The target is the DNA primase/polymerase bifunctional N-terminal domain-containing protein from Saccharopolyspora.

Target sequence: MHRSADRWRNTFPGIPAHPAGLTSSRIELRVQAIGFASRGWPVLPGTYPEGDHWTGRRGGQDNGPMPTHRDWQDRLGTNPDEVTSWWTDRPYSLLVATGITVDAIEADADLGRRAASVLRALGFPVPIVATPDGRWYFLTASGGRLYPELAEHGEIRLHGNGSWVPMPPTAYPRGAVHWRVKPEVCAWHLPTPEFVQDAFCTGLDILDNNSPENVAELLAAGR

Starting minibinder: MTTSERMKRLFKETYFLIGYIRAAEEYPEEYGVPPERLEELKRRLEEVKREYFEALEEVRREER

Here is the predicted structure of the unmutated complex.
Amino acid sequence: MHRSADRWRNTFPGIPAHPAGLTSSRIELRVQAIGFASRGWPVLPGTYPEGDHWTGRRGGQDNGPMPTHRDWQDRLGTNPDEVTSWWTDRPYSLLVATGITVDAIEADADLGRRAASVLRALGFPVPIVATPDGRWYFLTASGGRLYPELAEHGEIRLHGNGSWVPMPPTAYPRGAVHWRVKPEVCAWHLPTPEFVQDAFCTGLDILDNNSPENVAELLAAGR
Amino acid sequence: MTTSERMKRLFKETYFLIGYIRAAEEYPEEYGVPPERLEELKRRLEEVKREYFEALEEVRREER
């Protein structure tokens, strides 16, 4: 056998696995953080669960994933090299700051399912993040305002400047943040916030008018 | 009607046209839509989609 055995002797399968200095969760958090930062999505570390409470921020109560630093808006992770070190020692929540390149429309899972069904029927996938506490975040381009008719629901929120969204694989006490629709499926395209809000409005109308007869009536009214 | 109101109406019309066309194609005996009418609806769908995105662009320009 004439192969590079001498050069590769130390890489053969018999070499012990690297001892755990990093858990698979911290490695995945770092990989995803670098990926988001490289795409121009500003990342930041957030508080993380320890038992049934959130930790990683001094001097205050943690009420779910929030930035670890008061001055987080001055320290956004847009440089992948800088971001690399932030997940070395702690399994911080992976947050994306909104209002710069990414906004998010948050809704409860039931309404989110309706809006997602409308978007799927149109053939326009939108990246959707779901949290274990039943909130769905539809990712959009930044710069929108919440429609008044959606604002009156109280369960729909637009996250823009000064806010953030938890990203996979952020841990919660009873589960992990995950994609309902991955950004890769959307070719990393973020739709306008108006487009997503129009889908929410349509989803709300379907709750009241969900039959084939309504289709014919709507078409007639549209002339 | 404002451009924003027209945009939202066009979105809903697009959605319902897509649904009606799919249902008519999948269940032709139940819907009984003639082929000529189905082609007319498909042409209408493409026109409504174009009008929607034109309205969307106009709304976004007005917000600058």
């Amino acid at each position: 056998m004439h192969r590079s055995a001498d050069r590769w002797r130390n890489t053969f399968p018999g070499i012990p696995a690297h001892p755990a200095g990093l858990t698979s969760s911290r490695i995945e958090l770092r990989v995803q953080a670098i990926g988001f930062a490289s795409r121009g999505w500003p990342v930041l570390p957030g508080t993380y669960p320890e038992g049934d409470h959130w930790t990683g921020r001094r001097g205050g109560q943690d009420n779910g994933p929030m930035p670890t630093h008061r001055d987080w808006q001055d320290r956004l992770g847009t440089n992948p090299d800088e971001v690399t070190s932030w997940w070395t020692d702690r399994p911080y929540s992976l947050l994306v700051a909104t209002g710069i390149t990414v906004d998010a429309i948050e809704a409860d899972a039931d309404l989110g399912r309706r809006a997602a069904s409308v978007l799927r029927a149109l053939g326009f996938p939108v990246p959707i993040v779901a949290t274990p506490d039943g909130r769905w975040y539809f990712l959009t381009a930044s710069g929108g305002r919440l429609y008044p008719e959606l604002a009156e629901h109280g369960e729909i929120r637009l996250h823009g400047n000064g806010s953030w969204v938890p990203m996979p694989p952020t841990a919660y006490p009873r589960g992990a943040v995950h994609w309902r629709v991955k950004p890769e499926v959307c070719a990393w395209h973020l739709p306008t916030p108006e487009f997503v809000q129009d889908a929410f409005c349509t989803g709300l109308d379907i709750l009241d008018n969900n039959s084939p007869e309504n289709v014919a009536e709507l078409l007639a009214a549209g002339r | 009607m404002t451009t924003s109101e027209r945009m939202k109406r066009l979105f809903k019309e697009t959605y319902f046209l897509i649904g009606y066309i799919r249902a008519a194609e999948e269940y032709p005996e139940e819907y009984g839509v003639p082929p000529e009418r189905l082609e007319e609806l498909k042409r209408r769908l493409e026109e409504v989609k174009r009008e929607y995105f034109e309205a969307l662009e106009e709304v976004r320009r007005e917000e600058r």

All structures and binding changes described here are computed predictions, not measurements.

Problem: On the binder's first helix, K8 lies against target Y147 and forms a salt bridge with E149. On its second, R60 touches target T192 and pairs with E194. What do K8->E and R60->N do together?

Solution: They bring a large predicted loss, with no reliable bound arrangement, and are dropped. Glutamate may repel target E149, and asparagine cannot form a salt bridge, but their effects cannot be separated.

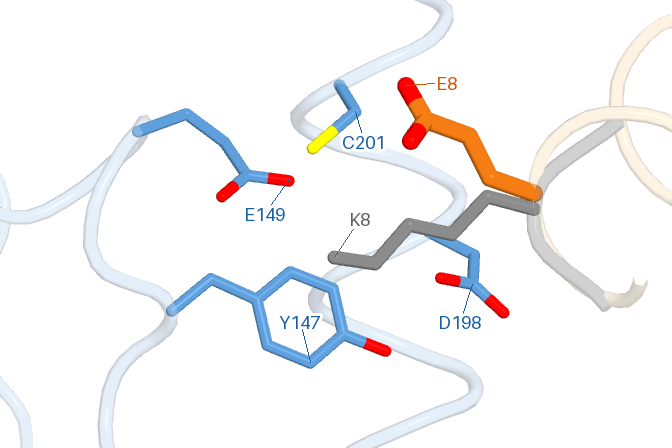
K8->E is overlaid on the earlier pose near target Y147, E149, D198 and C201, with the old side chain gray, the new one orange and target residues blue. Dashes in these pictures mark polar contacts in a single prediction; the discussion ignores those that don't recur across predictions.

Problem: Binder S4, early in the first helix, makes no consistent contact with the target. How does S4->R fare?

Solution: Predicted binding is about unchanged, so serine stays. The arginine reaches target Y147, but that contact apparently adds little here.

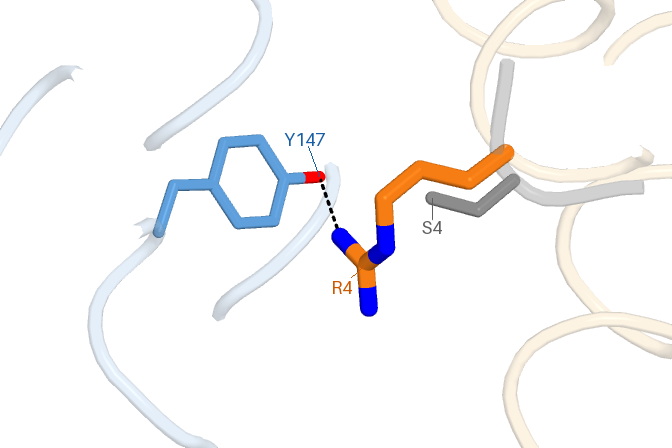
S4->R is shown with target Y147.

Problem: F11, on the binder's first helix, nestles among target V118, L122, F195, D198, A199 and T202. What follows from F11->I?

Solution: A large predicted loss follows, and F11 is retained. The variant cannot be placed with confidence. Isoleucine is hydrophobic too, but probably cannot fill this largely nonpolar pocket as the broad ring does.

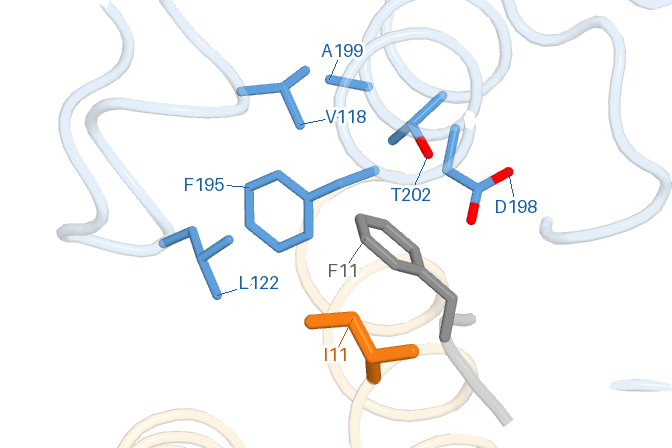
F11->I is shown among target V118, L122, F195, D198, A199 and T202.

Problem: On the binder's second helix, R44 grazes target G222 and R223, while Y52 rests on target F195 and hydrogen-bonds to D198. What happens with R44->Y and Y52->F?

Solution: The pair is set aside after a large predicted loss. No dependable complex emerges. Removing the hydroxyl that bonds to target D198 is a plausible cause, though the swap at position 44 may contribute.

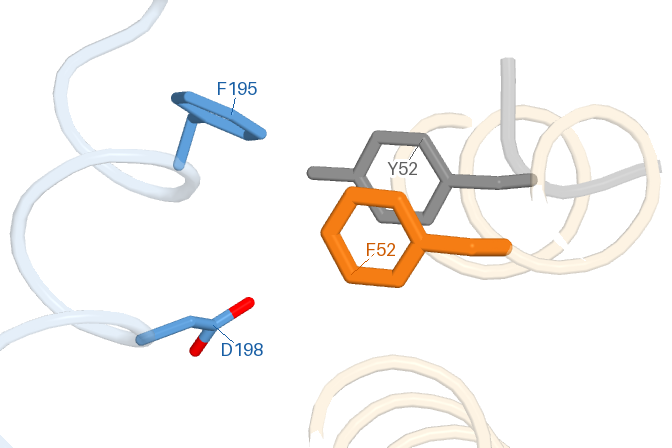
Y52->F is shown with target F195 and D198.

Problem: What about Y52->L alone, replacing the binder tyrosine that meets target F195 and D198?

Solution: This too gives a large predicted loss, without a convincing pose, so Y52 remains. Leucine has neither ring nor hydroxyl, which suggests that the site depends on tyrosine's aromatic packing, its hydrogen bond, or both.

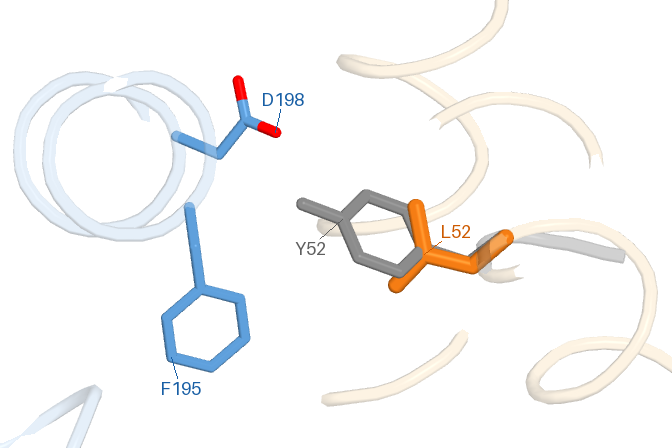
Y52->L is overlaid on the earlier pose beside target F195 and D198.

Problem: Binder V59, late in the second helix, has no regular partner on the target. What does V59->Y change?

Solution: It yields a predicted gain and enters the working design. The tyrosine lies against target E194, and binder E63 no longer sits close to that like-charged residue. Added packing and reduced repulsion may both help.

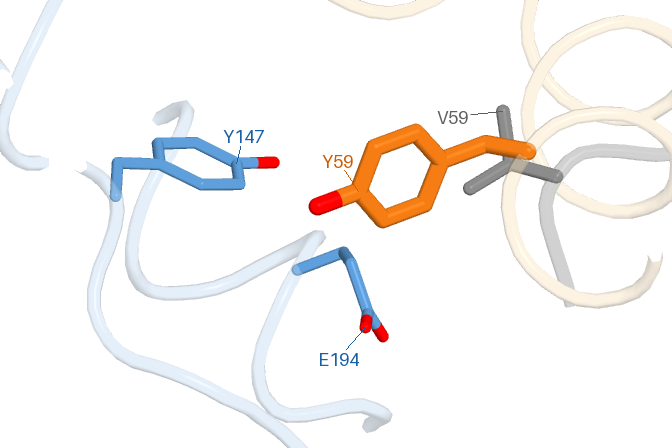
V59->Y is shown with target Y147 and E194.

Problem: Y15, on the binder's first helix, covers target V118, A121, T202 and I206. How does Y15->T compare with the working design?

Solution: The predicted loss is large, and tyrosine is kept. The model finds no trustworthy placement, likely because threonine is too short to span this mostly hydrophobic patch.

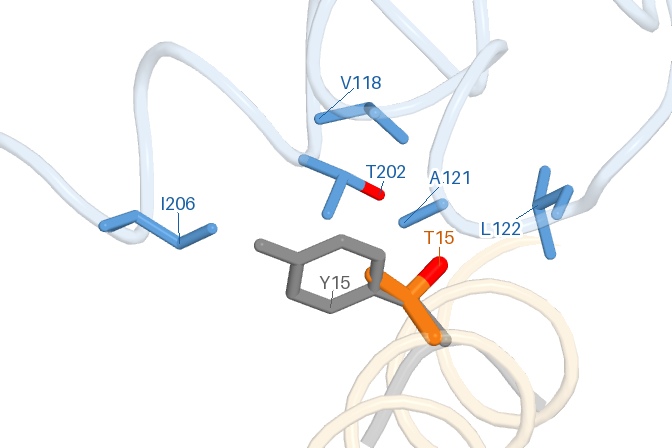
Y15->T is shown among target V118, A121, L122, T202 and I206.

Problem: Farther along that helix, binder R22 hydrogen-bonds to the backbone of target A121. What comes of R22->H?

Solution: The variant shows a large predicted loss and is discarded. Its bound position is uncertain. Histidine may fail to reach the backbone, or its ring may fit poorly here.

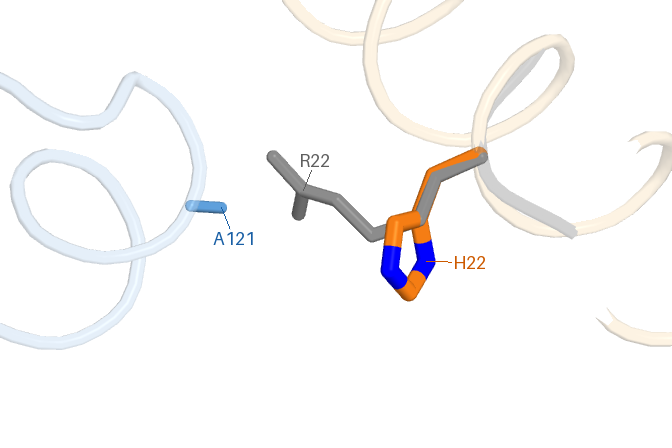
R22->H is overlaid on the earlier pose near target A121.

Problem: Binder F11 occupies the pocket lined by target V118, L122, F195 and their neighbors. What does F11->I do now that the binder carries Y59?

Solution: Again there is a large predicted loss, with no settled pose, and F11 stays. The added tyrosine apparently cannot make up for a poorly filled pocket.

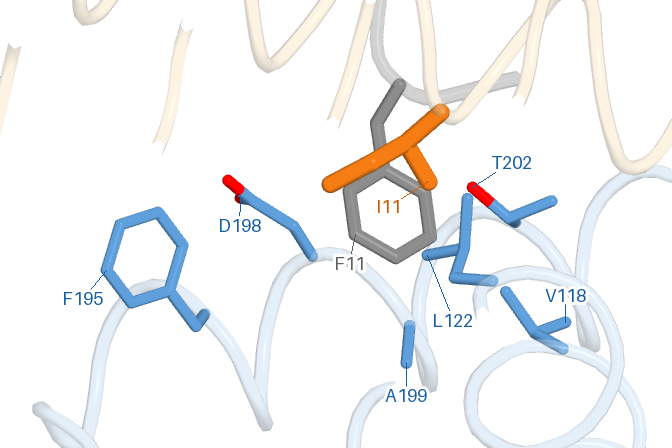
F11->I is shown with target V118, L122, F195, D198, A199 and T202.

Problem: R22->L puts a nonpolar side chain where the binder's arginine bonds to the backbone of target A121. What is the result?

Solution: A large predicted loss leaves arginine in place. No reliable complex is found. Leucine's side chain cannot make the hydrogen bond, but its shape or greasiness could equally be the trouble.

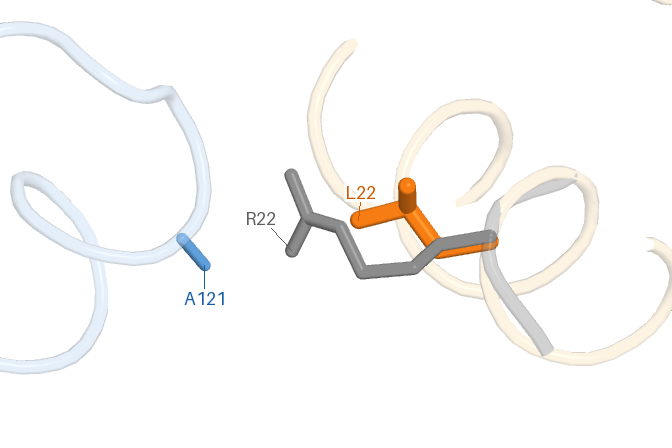
R22->L is overlaid on the earlier pose beside target A121.

Problem: Binder S4 still lacks a lasting target contact. How does S4->R fare in the working design containing Y59?

Solution: This time it produces a predicted gain and is carried forward. R4 touches target Y147 and now also forms a salt bridge with E149, while binder K8 gives up its packing against both. The new charge pair probably explains the difference, suggesting that a swap's value can depend on the rest of the binder.

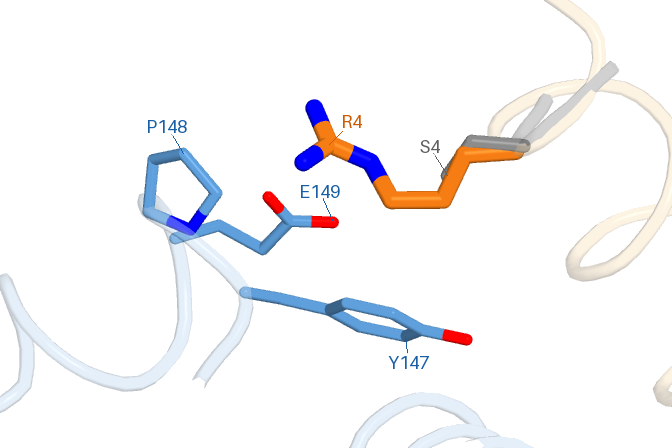
S4->R is shown with target Y147, P148 and E149.

Problem: F16, on the binder's first helix, contacts target V215 and L218. Binder R60 meets target T192 and pairs with E194. What do F16->L and R60->Q do together?

Solution: The outcome is a predicted gain, and both join the working design. L16 rests on target L219, and Q60 hydrogen-bonds to target E194. Binder K8 regains target Y147, while binder R64 touches target G143 and bonds to its backbone. The smaller side chains may let the binder settle more comfortably, but neither swap can be credited alone.

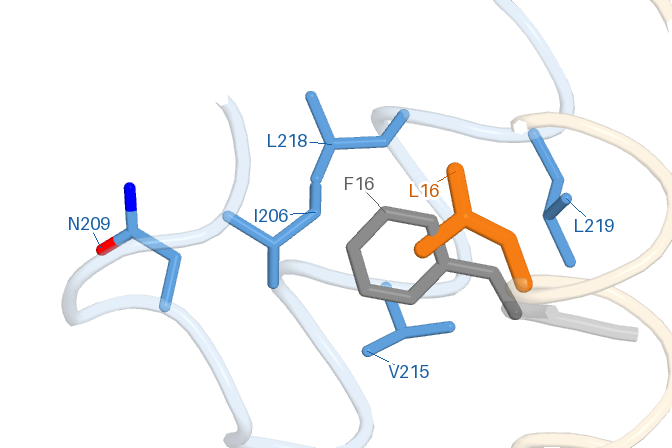
F16->L is shown among target I206, N209, V215, L218 and L219.

Problem: Y20, on the binder's first helix, lies across target V215, A216 and L219. What is the effect of Y20->H?

Solution: The prediction hardly moves, and Y20 stays. Histidine keeps only the contact with target L219, which binder L17 no longer touches. Broad coverage of this patch seems dispensable.

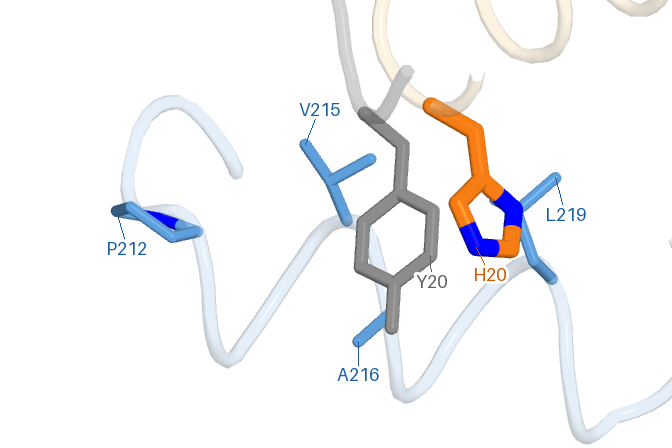
Y20->H is shown with target P212, V215, A216 and L219.

Problem: Binder R22 still bonds to the backbone of target A121. What happens with R22->T?

Solution: Predicted binding holds level, and the swap is not adopted. Threonine makes no persistent target contact, so the hydrogen bond appears unnecessary in this working design. Threonine may fit where histidine and leucine do not, or the swaps adopted since may cushion the change. The contacts do not settle which.

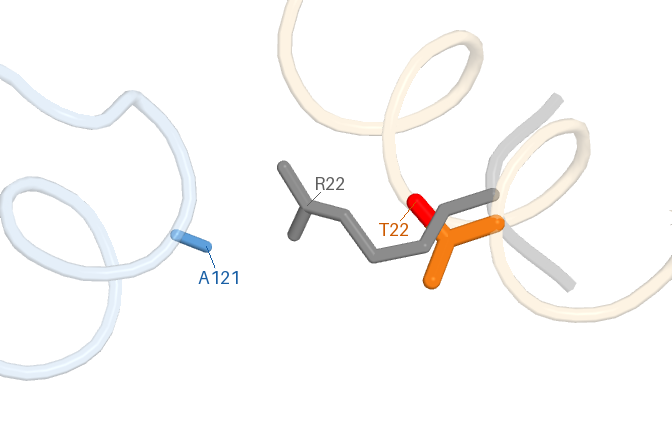
R22->T is shown beside target A121.

Problem: Binder F11 fills the pocket around target V118, L122 and F195, and binder L16 touches target L219. How do F11->E and L16->P turn out?

Solution: Together they cause a large predicted loss and are rejected. There is no credible pose to inspect. Glutamate would bury a charge near target D198, and proline tends to break helices, so either could be responsible.

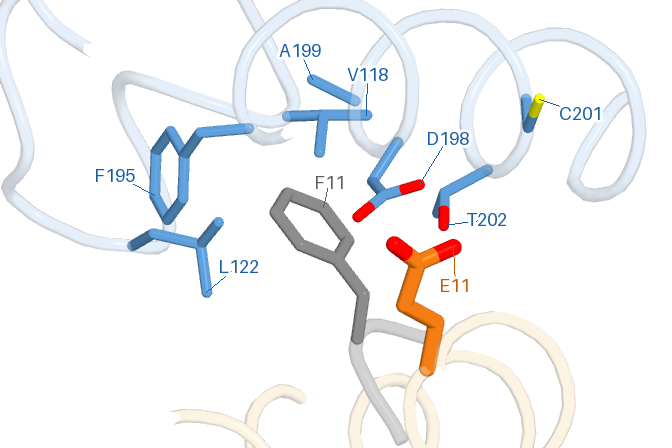
F11->E is overlaid on the earlier pose among target V118, L122, F195, D198, A199, C201 and T202.

Problem: On the binder's first helix, E13 only brushes target L219 and G222, while Y20 covers target V215, A216 and L219. What do E13->D and Y20->R bring?

Solution: Neither a gain nor a loss is evident in the prediction, so the working design stands. D13 has no stable partner. R20 touches target L219 and hydrogen-bonds to the backbone of target R223, while binder L17 loses L219. The new bond may offset the reduced packing.

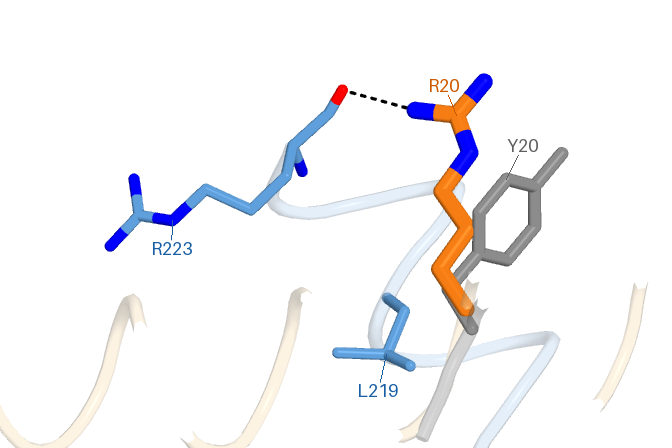
Y20->R is shown near target L219 and R223, with the old binder overlaid on the new pose.

Problem: Y31, in the loop between the binder's helices, leans on target P212. What does Y31->H do?

Solution: It leaves predicted binding much as it is and is not kept. Histidine loses the contact, which suggests that this loop's touch on the target contributes little.

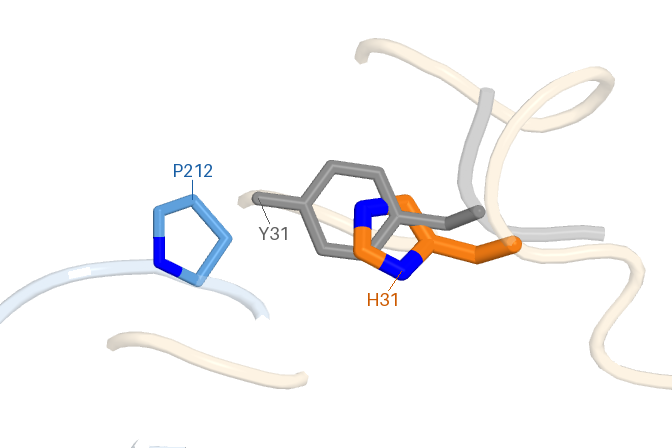
Y31->H is shown with target P212.

Problem: Binder E30, in the same loop, has no sustained target contact. What follows from reversing its charge with E30->R?

Solution: There is essentially no predicted change, and E30 remains. Arginine finds no partner either, so charge here probably matters little. Binder L17 loses its contact with target L219 at no evident cost.

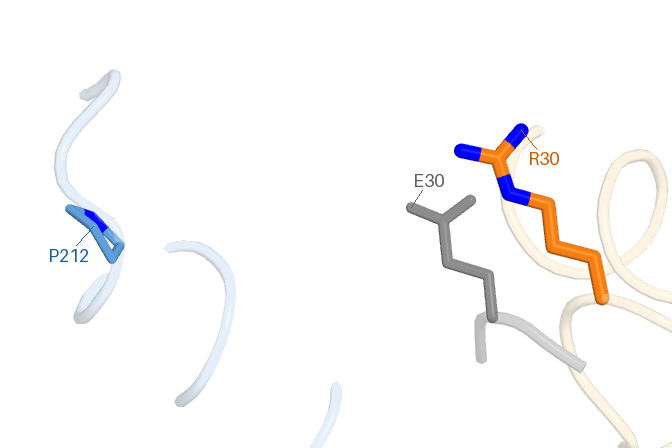
E30->R is shown with target P212.

The best design overall carries S4->R, F16->L, V59->Y and R60->Q. It shows a large predicted gain over the start, and its interface is modelled with confidence.

Final sequence: MTTRERMKRLFKETYLLIGYIRAAEEYPEEYGVPPERLEELKRRLEEVKREYFEALEEYQREER

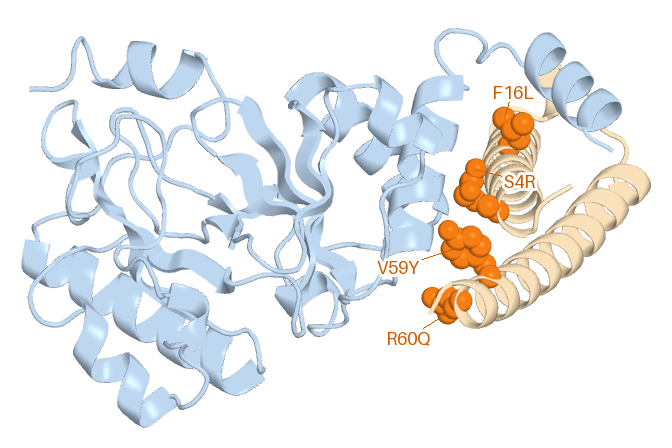
The final complex is shown with the target pale blue, the binder pale orange and the side chains that differ from the start as orange spheres.

The predictions favor a binder built around aromatic side chains: F11 in the pocket formed by target V118, L122, F195 and A199, Y15 across target A121, T202 and I206, and Y52 against target F195 with a hydrogen bond to D198. The smaller, nonaromatic replacement tried alone at each position gives a large predicted loss.

Around that core, they favor a tyrosine at binder position 59 against target Y147 and E194 and, alongside it, an arginine at position 4 that pairs with target E149. Leucine at 16, against target L219, and glutamine at 60, bonded to target E194, are favored as a pair. Binder positions 13, 20, 30 and 31 tolerate the swaps tried without predicted benefit.

Beyond shrinking the aromatic core, the predictions argue against histidine or leucine at binder position 22, where arginine is the safer choice and threonine is tolerated in the best design. Acidic residues at 8 or 11, proline at 16 and removal of the Y52 hydroxyl also look best avoided, though each is tested only together with another swap.